# Side-chain swaps in a minibinder for a group II intron maturase domain

The starting design is a 92-residue minibinder with three helices and a long, aspartate-rich loop. It lies across its target, a group II intron maturase-specific domain-containing protein from Bacillales. All structures and binding effects here are computed, not measured, and may be mistaken.

Target: MESITNFIEKKLKLKVNKEKSAIDRPWKRKFLGFSFTSHKENPKIRIAKGSIKRFKQRIRELTSRRKSMNMEDRIRKLNRYLVGWLGYYQLTETPSIFKKLDGWIRRRLRMIRWKEWKKVKTKFKNLVKHGIKKGKAWEWANTRKSYWRTASSPILHRALGDQYWSDQGLKSLANRYQTKRWT

Starting binder: NYEEVMEKMYDLLKERGRKLLKNLPVGAPPYDFDDDDDDDDDDDSFPDYFFRAMENLSDDDAEKYYKKMVKISKKYQKPLRKFLKLLKKLQQ

Modelled complex:
């Protein structure tokens, strides 16, 4: 049973610079959801682009505006997927993607909540309940912007912010990654 | 030949990962492995089978599954990091 390490050390001992041009393609290779960055001097382990695409596709399925599912069940299923996904991908050396994905997931959930409120008066009442001043609450309750655009607005960020989603039980990829590195 | 060695090394890293993932207790994926002409593209989807399986587990089973997934990721990390160190040396 020759280890991958032994094979690599025997076959790829430091060689002449001409062979570096072939190694400049490791970022095109995929290793069961991982790849390497294209940084010339310090390539790192990253999550492959296809893995991010499939992650986003599953999140879209779980946060579809057409799927009738209460928010508690939706967050429960999301949390199960997120925990498993991060359990596998936590060895990435490029963790900035986790904060981006967290924000994207919260925007999708804000879109769902905005649709659930349905009527202008219900949207107004909920925005006021979440601390939005009545003038701004009425303005945004009457918005003609799409659900997706409204979900990124400063008003919905303030009403349904990161702490709101944490209180609803939504797990954070970035927070769990940081906690696991310290243990 | 250098490119042949690199291709072999990439294949070994991928096969190591597949072997580790098959130890998860969800059962084997329903398809034949490596039978498709698009194996590089399909390799990235192989772990997603296991992430979707977690969605319907009990709390106790989900915790066990998570712990095993973490162990598998760590076991795969070592050969990937060793390979990365060798790539850094070759780029100098």
């Amino acid at each position: 049973m020759e280890s991958i390490t032994n094979f690599i050390e025997k076959k790829l001992k430091l060689k002449v610079n001409k062979e570096k041009s072939a190694i400049d393609r490791p970022w095109k290779r995929k290793f069961l959801g991982f790849s390497f960055t294209s940084h010339k001097e310090n390539p790192k382990i990253r999550i492959a682009k296809g893995s991010i695409k499939r992650f986003k596709q599953r999140i879209r399925e779980l946060t579809s505006r057409r799927k009738s599912m209460n928010m508690e069940d939706r967050i429960r299923k999301l949390n199960r997927y997120l925990v498993g996904w991060l359990g596998y991908y936590q060895l990435t050396e490029t963790p900035s993607i986790f904060k981006k994905l967290d924000g994207w997931i919260r925007r999708r959930l804000r879109m769902i909540r905005w649709k659930e409120w349905k009527k202008v008066k219900t949207k107004f009442k909920n925005l006021v309940k979440h601390g939005i001043k009545k003038g701004k609450a009425w303005e945004w309750a009457n918005t003609r912007k799409s659900y997706w655009r409204t979900a990124s607005s400063p008003i919905l960020h303030r009403a349904l912010g990161d702490q709101y989603w944490s209180d609803q039980g939504l797990k954070s990829l970035a927070n769990r990654y940081q906690t696991k590195r310290w243990t | 030949n250098y490119e042949e060695v690199m291709e072999k090394m990439y294949d070994l890293l991928k096969e190591r990962g597949r072997k580790l993932l098959k130890n998860l207790p969800v059962g084997a994926p329903p398809y034949d492995f490596d039978d498709d002409d698009d194996d590089d593209d399909d390799d990235d989807s192989f772990p997603d089978y296991f992430f979707r399986a977690m969605e319907n587990l009990s709390d106790d089973d989900a915790e066990k599954y998570y712990k095993k997934m973490v162990k598998i990721s760590k076991k795969y990390q070592k050969p990937l990091r060793k390979f990365l160190k060798l790539l850094k040396k070759l780029q100098q």

The binder's first and third helices flank the target's Phe31, while its acidic loop runs past the target's Lys30 and Arg54. Its second helix meets the target helix spanning Tyr81 to Tyr89. Each round modifies the current lead, initially this design.

## D59Y

Is D59Y good or bad for binding? Neither, by prediction, so the lead is unchanged. In the binder's third helix, Asp59 forms a salt bridge with the target's Arg80. Tyrosine instead packs against and hydrogen-bonds to the target's Trp182, while binder Ala62 loses touch with Arg80. The gains and losses may roughly cancel.

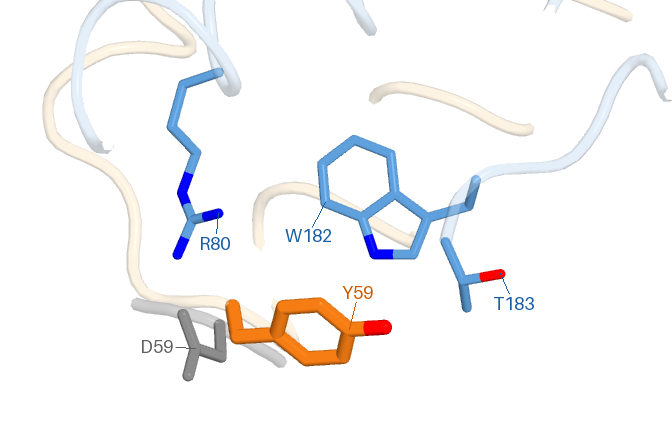
D59Y near the target's Arg80 and Trp182, with the old side chain gray, the new one orange and target residues blue. Each close-up shows one of several predicted models, with close polar atoms joined by dashes; some don't hold up in repeat predictions, and the text doesn't count them.

## D44N

Does D44N make the complex less stable? No, it is predicted to become far more stable, and this variant takes the lead. Asp44, in the binder's acidic loop, rests on the target's Lys30 and hydrogen-bonds to Gly33 and Arg54. Asparagine packs on the target's Phe31 and Leu32, and its backbone pairs with those of Leu32 and Gly33. Binder Leu21, Phe46 and Asp48 also gain packing. Removing a charge from this crowded acidic stretch may let it settle against a hydrophobic patch.

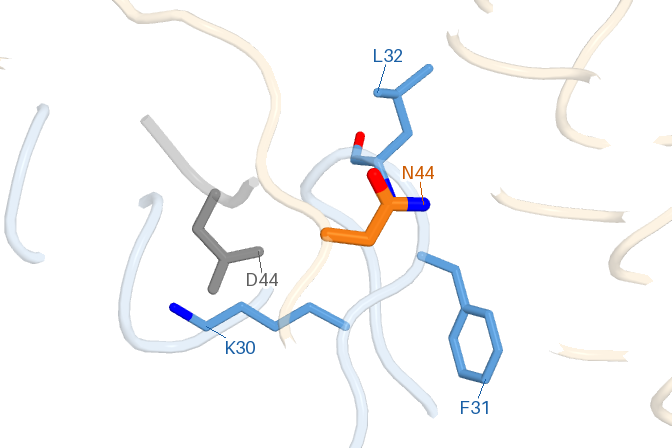
D44N beside the target's Lys30, Phe31 and Leu32.

## F51Y

How should F51Y rank against the current lead? Far below it in predicted binding, so it is dropped. Phe51, in the binder's second helix, nestles among the target's Tyr81, Gly84, Trp85, Tyr88 and Tyr89. With tyrosine, the binder cannot be placed reliably. The added hydroxyl may lack room or a partner in this aromatic pocket.

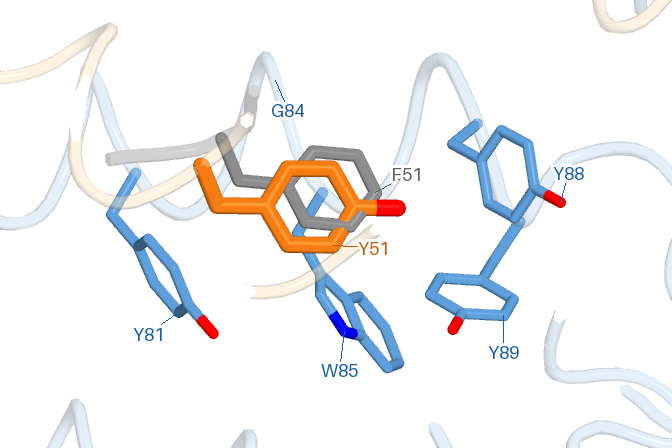
F51Y among the target's Tyr81, Trp85, Tyr88 and Tyr89.

## G17M

What does G17M do to binding? Predicted binding suffers, and the lead stands. Binder Gly17, in the first helix, only grazes the target's Leu32. Methionine reaches both Leu32 and Tyr88, but the binder shifts, losing Leu21's packing on Leu32 and Asn44's backbone bonds. The added bulk seems to displace more useful contacts.

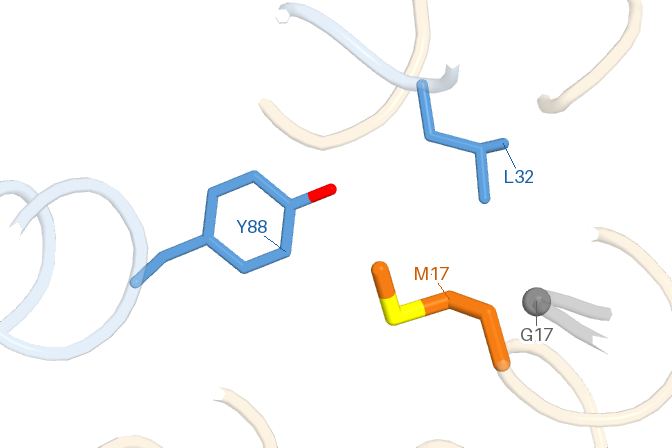
G17M with the target's Leu32 and Tyr88.

## F51R

Is F51R good or bad for binding? Very bad, the prediction says, and Phe51 stays. The binder's phenylalanine fills the target's aromatic pocket, whereas arginine yields no dependable binding arrangement. A flexible, charged side chain is probably a poor match for those rings.

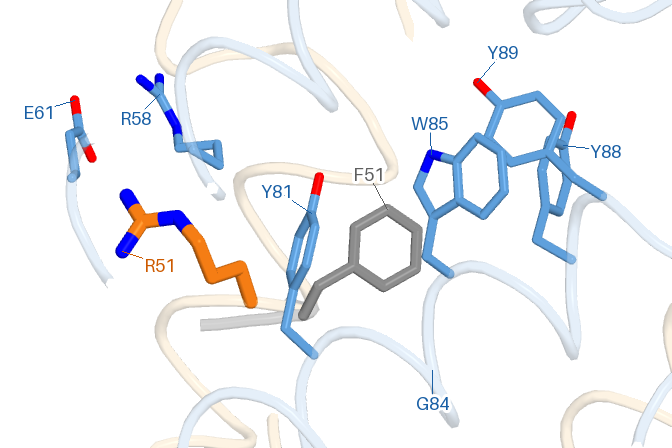
F51R with the target's Arg58, Glu61, Tyr81, Trp85 and Tyr88.

## L12N

Does L12N make the complex less stable? Yes, modelled stability falls, so the swap is discarded. In the current lead, Leu12 of the first helix has no consistent target contact, and asparagine makes none either. Yet binder Asn44 loses its backbone bonds and Leu21 leaves the target's Leu32. The effect looks indirect, perhaps because asparagine supports a helix less well.

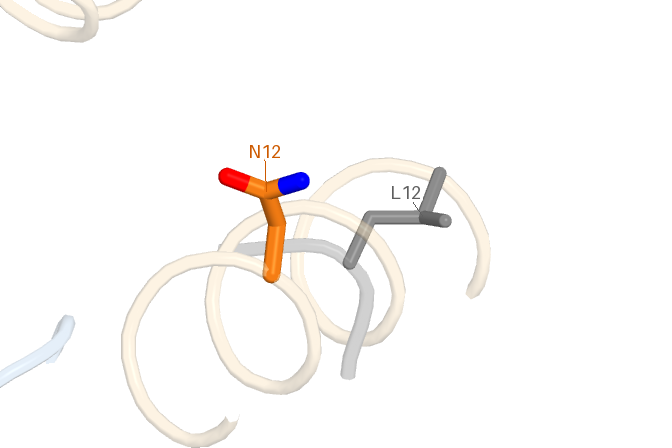
L12N, with no target residue close enough to draw.

## V5L

Where should V5L rank against the current lead? Above it in predicted binding, making it the new lead. Neither valine nor leucine at this first-helix position holds a steady target contact. Elsewhere, binder Glu3 and Asp43 gain salt bridges to the target's Arg25 and Arg54, and binder Arg81 bonds to the backbone of the target's Leu91. Leucine's stronger helix preference could help, though local contacts offer no explanation.

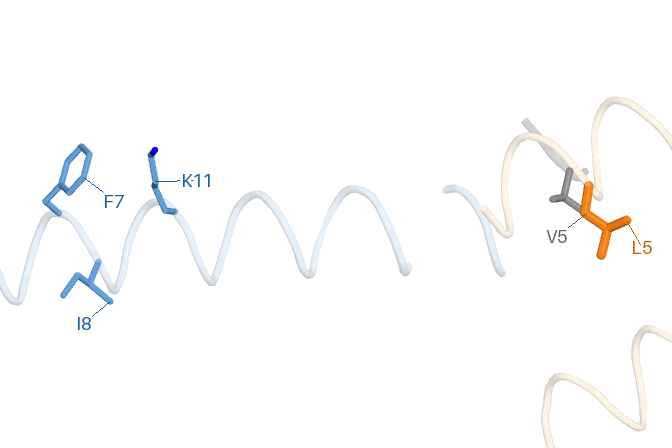
V5L with the target's Phe7, Ile8 and Lys11.

## Q91M

How does Q91M affect binding? Very unfavourably in the model, so it is set aside. Gln91, at the end of the binder's third helix, just brushes the target's Trp27. Methionine packs on Trp27 and Lys40, but binder Leu84 loses Trp27, and binder Glu3 and Glu7 lose their salt bridges to the target's Arg25. Closer packing here apparently comes at a cost to other contacts.

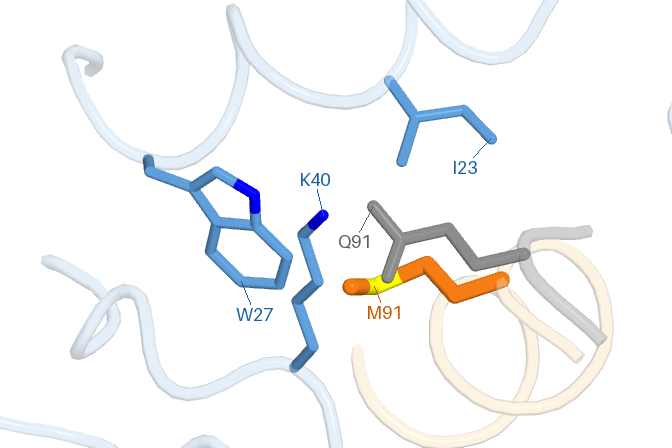
Q91M near the target's Ile23, Trp27 and Lys40.

## M69V

Is M69V good or bad for binding? It is predicted to be very bad, and Met69 stays. This methionine in the binder's third helix lies on the target's Gly87. Valine touches Tyr88 instead, and the binder moves, losing contacts with the target's Arg25 and Pro26. A short, branched side chain may be unable to cover the flat surface that glycine leaves.

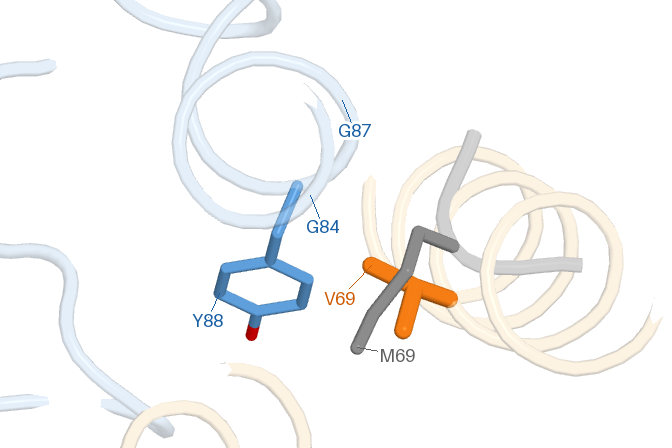
M69V beside the target's Gly84, Gly87 and Tyr88.

## V70I

Does V70I make the complex less stable? Yes, far less stable by prediction, so the lead holds. Next along the binder's third helix, Val70 also packs on the target's Gly87. Isoleucine keeps that contact, but the binder shifts and loses the Arg25 salt bridges and Asn44's bond to the target's Lys30 backbone. The fit may be too close for an extra carbon.

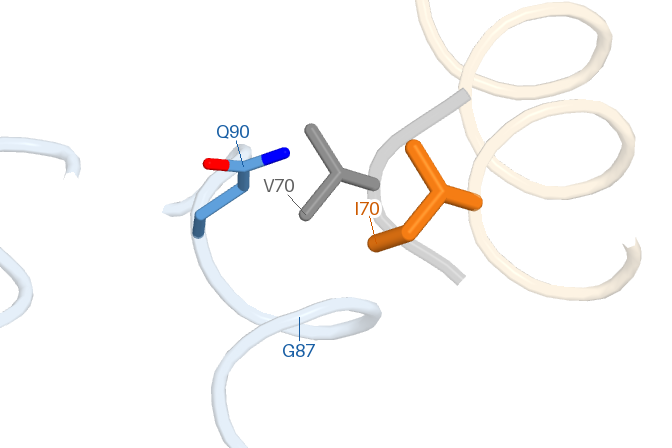
V70I with the target's Gly87 and Gln90.

## S45K

How should S45K rank against the current lead? Far lower in computed binding, and it is not kept. Ser45, in the binder's loop, sits lightly against the target's Leu32, Gly33 and Arg54. Lysine packs on Arg54, the binder moves, and binder Asp43 loses its salt bridge to that arginine. The Arg25 bridges also go. Placing like charges together is a plausible cause.

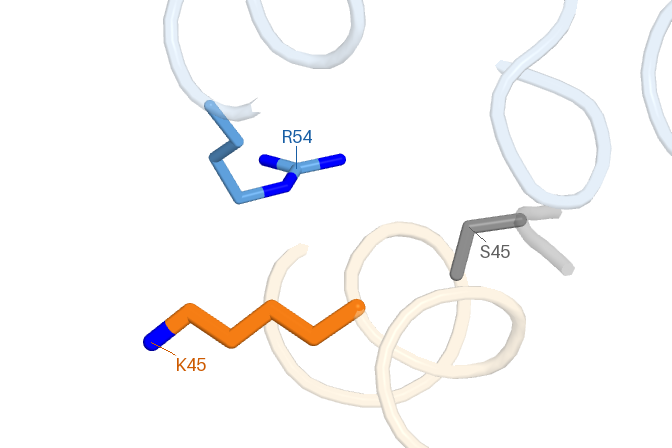
S45K beside the target's Arg54.

## Y2N

What is the effect of Y2N on binding? The predicted effect is unfavourable, so the lead is unchanged. Tyr2, at the start of the binder's first helix, packs on the target's Ala22 and Ile23. Asparagine only skims Lys15 and Ile23, and nearby contacts with the target's Arg25 and Pro26 disappear. A small polar residue may position this helix end less well.

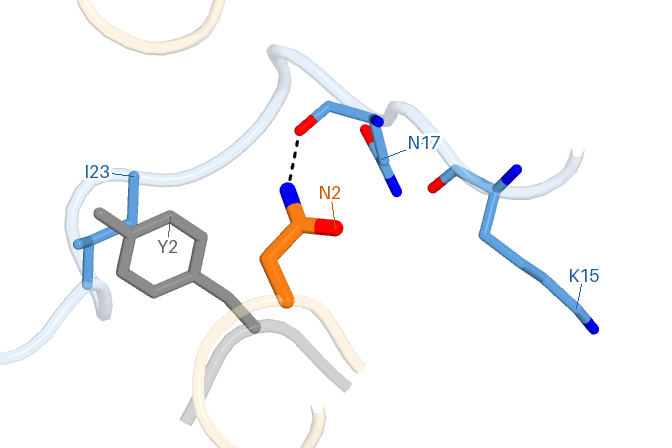
Y2N near the target's Lys15, Asn17 and Ile23.

## F51G

Is F51G good or bad for binding? Very bad, as computed, and it is dropped. Without the ring of binder Phe51, glycine makes only faint contact with the target's pocket around Trp85. The binder shifts, and although its Phe50 reaches the target's Tyr88, several polar contacts break. Together with the tyrosine and arginine results, this suggests the pocket needs a well-fitting nonpolar occupant.

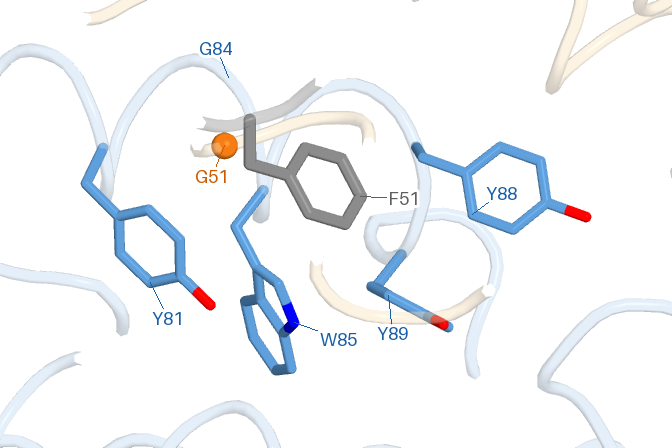
F51G among the target's Tyr81, Gly84, Trp85, Tyr88 and Tyr89.

## L13F

Does L13F make the complex less stable? Yes, predicted stability drops sharply, and Leu13 stays. This leucine in the binder's first helix packs on the target's Phe31. Phenylalanine contacts Leu32 and Tyr88 instead, while binder Asn44 loses its backbone bond to Leu32 and binder Glu7 and Asp43 lose salt bridges. The larger ring may crowd the spot where the binder's loop docks.

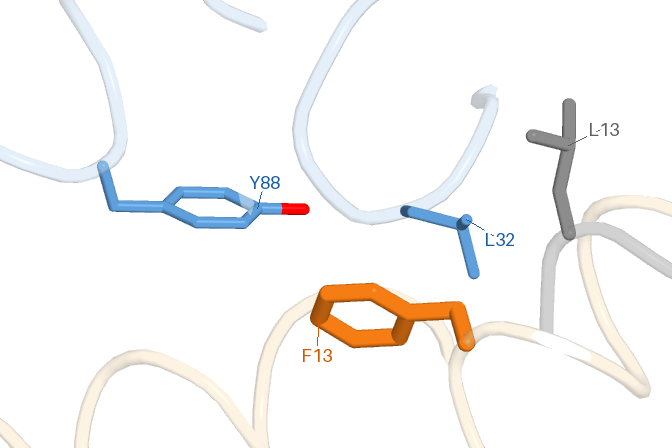
L13F with the target's Leu32 and Tyr88.

## Y2I and S73N

Where should Y2I with S73N rank against the current lead? Above it in predicted binding, so both are carried forward. Binder Ile2 gives up tyrosine's packing on the target's Ala22 and Ile23, so that packing is not indispensable. In the third helix, Ser73 touches the target's Tyr88 and bonds to its backbone. Asn73 instead hydrogen-bonds to the target's Gln90 and Gly87 backbone, and packs on Trp182.

The binder shifts, bringing its Met6 onto the target's Phe31 and Phe36 and its Met9 onto Phe36. The Arg25 salt bridges vanish here too, so their loss alone cannot explain the earlier setbacks. Neither swap is tested alone, so the credit cannot be divided.

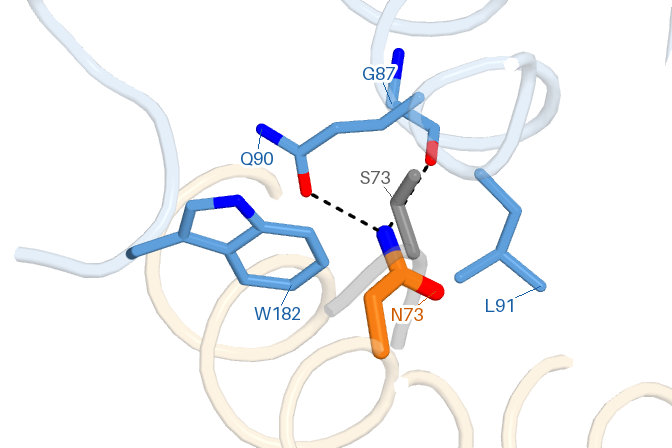
S73N with the target's Gly87, Gln90, Leu91 and Trp182.

## The resulting design

The best design carries Y2I, V5L, D44N and S73N. It is predicted to bind far better than the start, with a confidently modelled interface.

Final binder: NIEELMEKMYDLLKERGRKLLKNLPVGAPPYDFDDDDDDDDDDNSFPDYFFRAMENLSDDDAEKYYKKMVKINKKYQKPLRKFLKLLKKLQQ

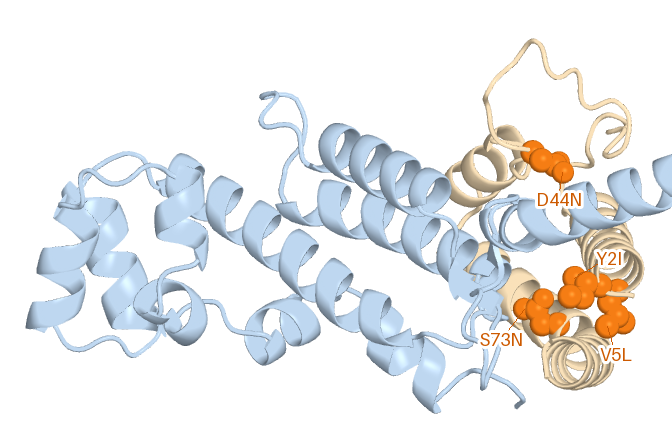
The final complex, with the target pale blue, the binder pale orange and the changed side chains as orange spheres.

## What this target wants

The predictions favor phenylalanine at binder position 51, in the pocket formed by the target's Tyr81, Trp85, Tyr88 and Tyr89. They favor neutral asparagine at 44, whose backbone pairs with the target's Leu32, and leucine at 13 against Phe31. Methionine at 69 and valine at 70 suit the surface around the target's Gly87, although only Met69 still packs there at the end.

Leucine is preferred at binder positions 5 and 12, probably for indirect reasons, while Ile2 and Asn73 are supported only as a pair. Acidic binder residues meet the target's Arg29, Lys30, Arg58 and Arg80, though the Arg80 bridge appears replaceable.

The predictions argue against added bulk at binder positions 13, 17 and 70, lysine at 45, methionine at 91, and polar groups or an empty pocket at 51. A new contact seems worthwhile only if the rest of the interface can accommodate it.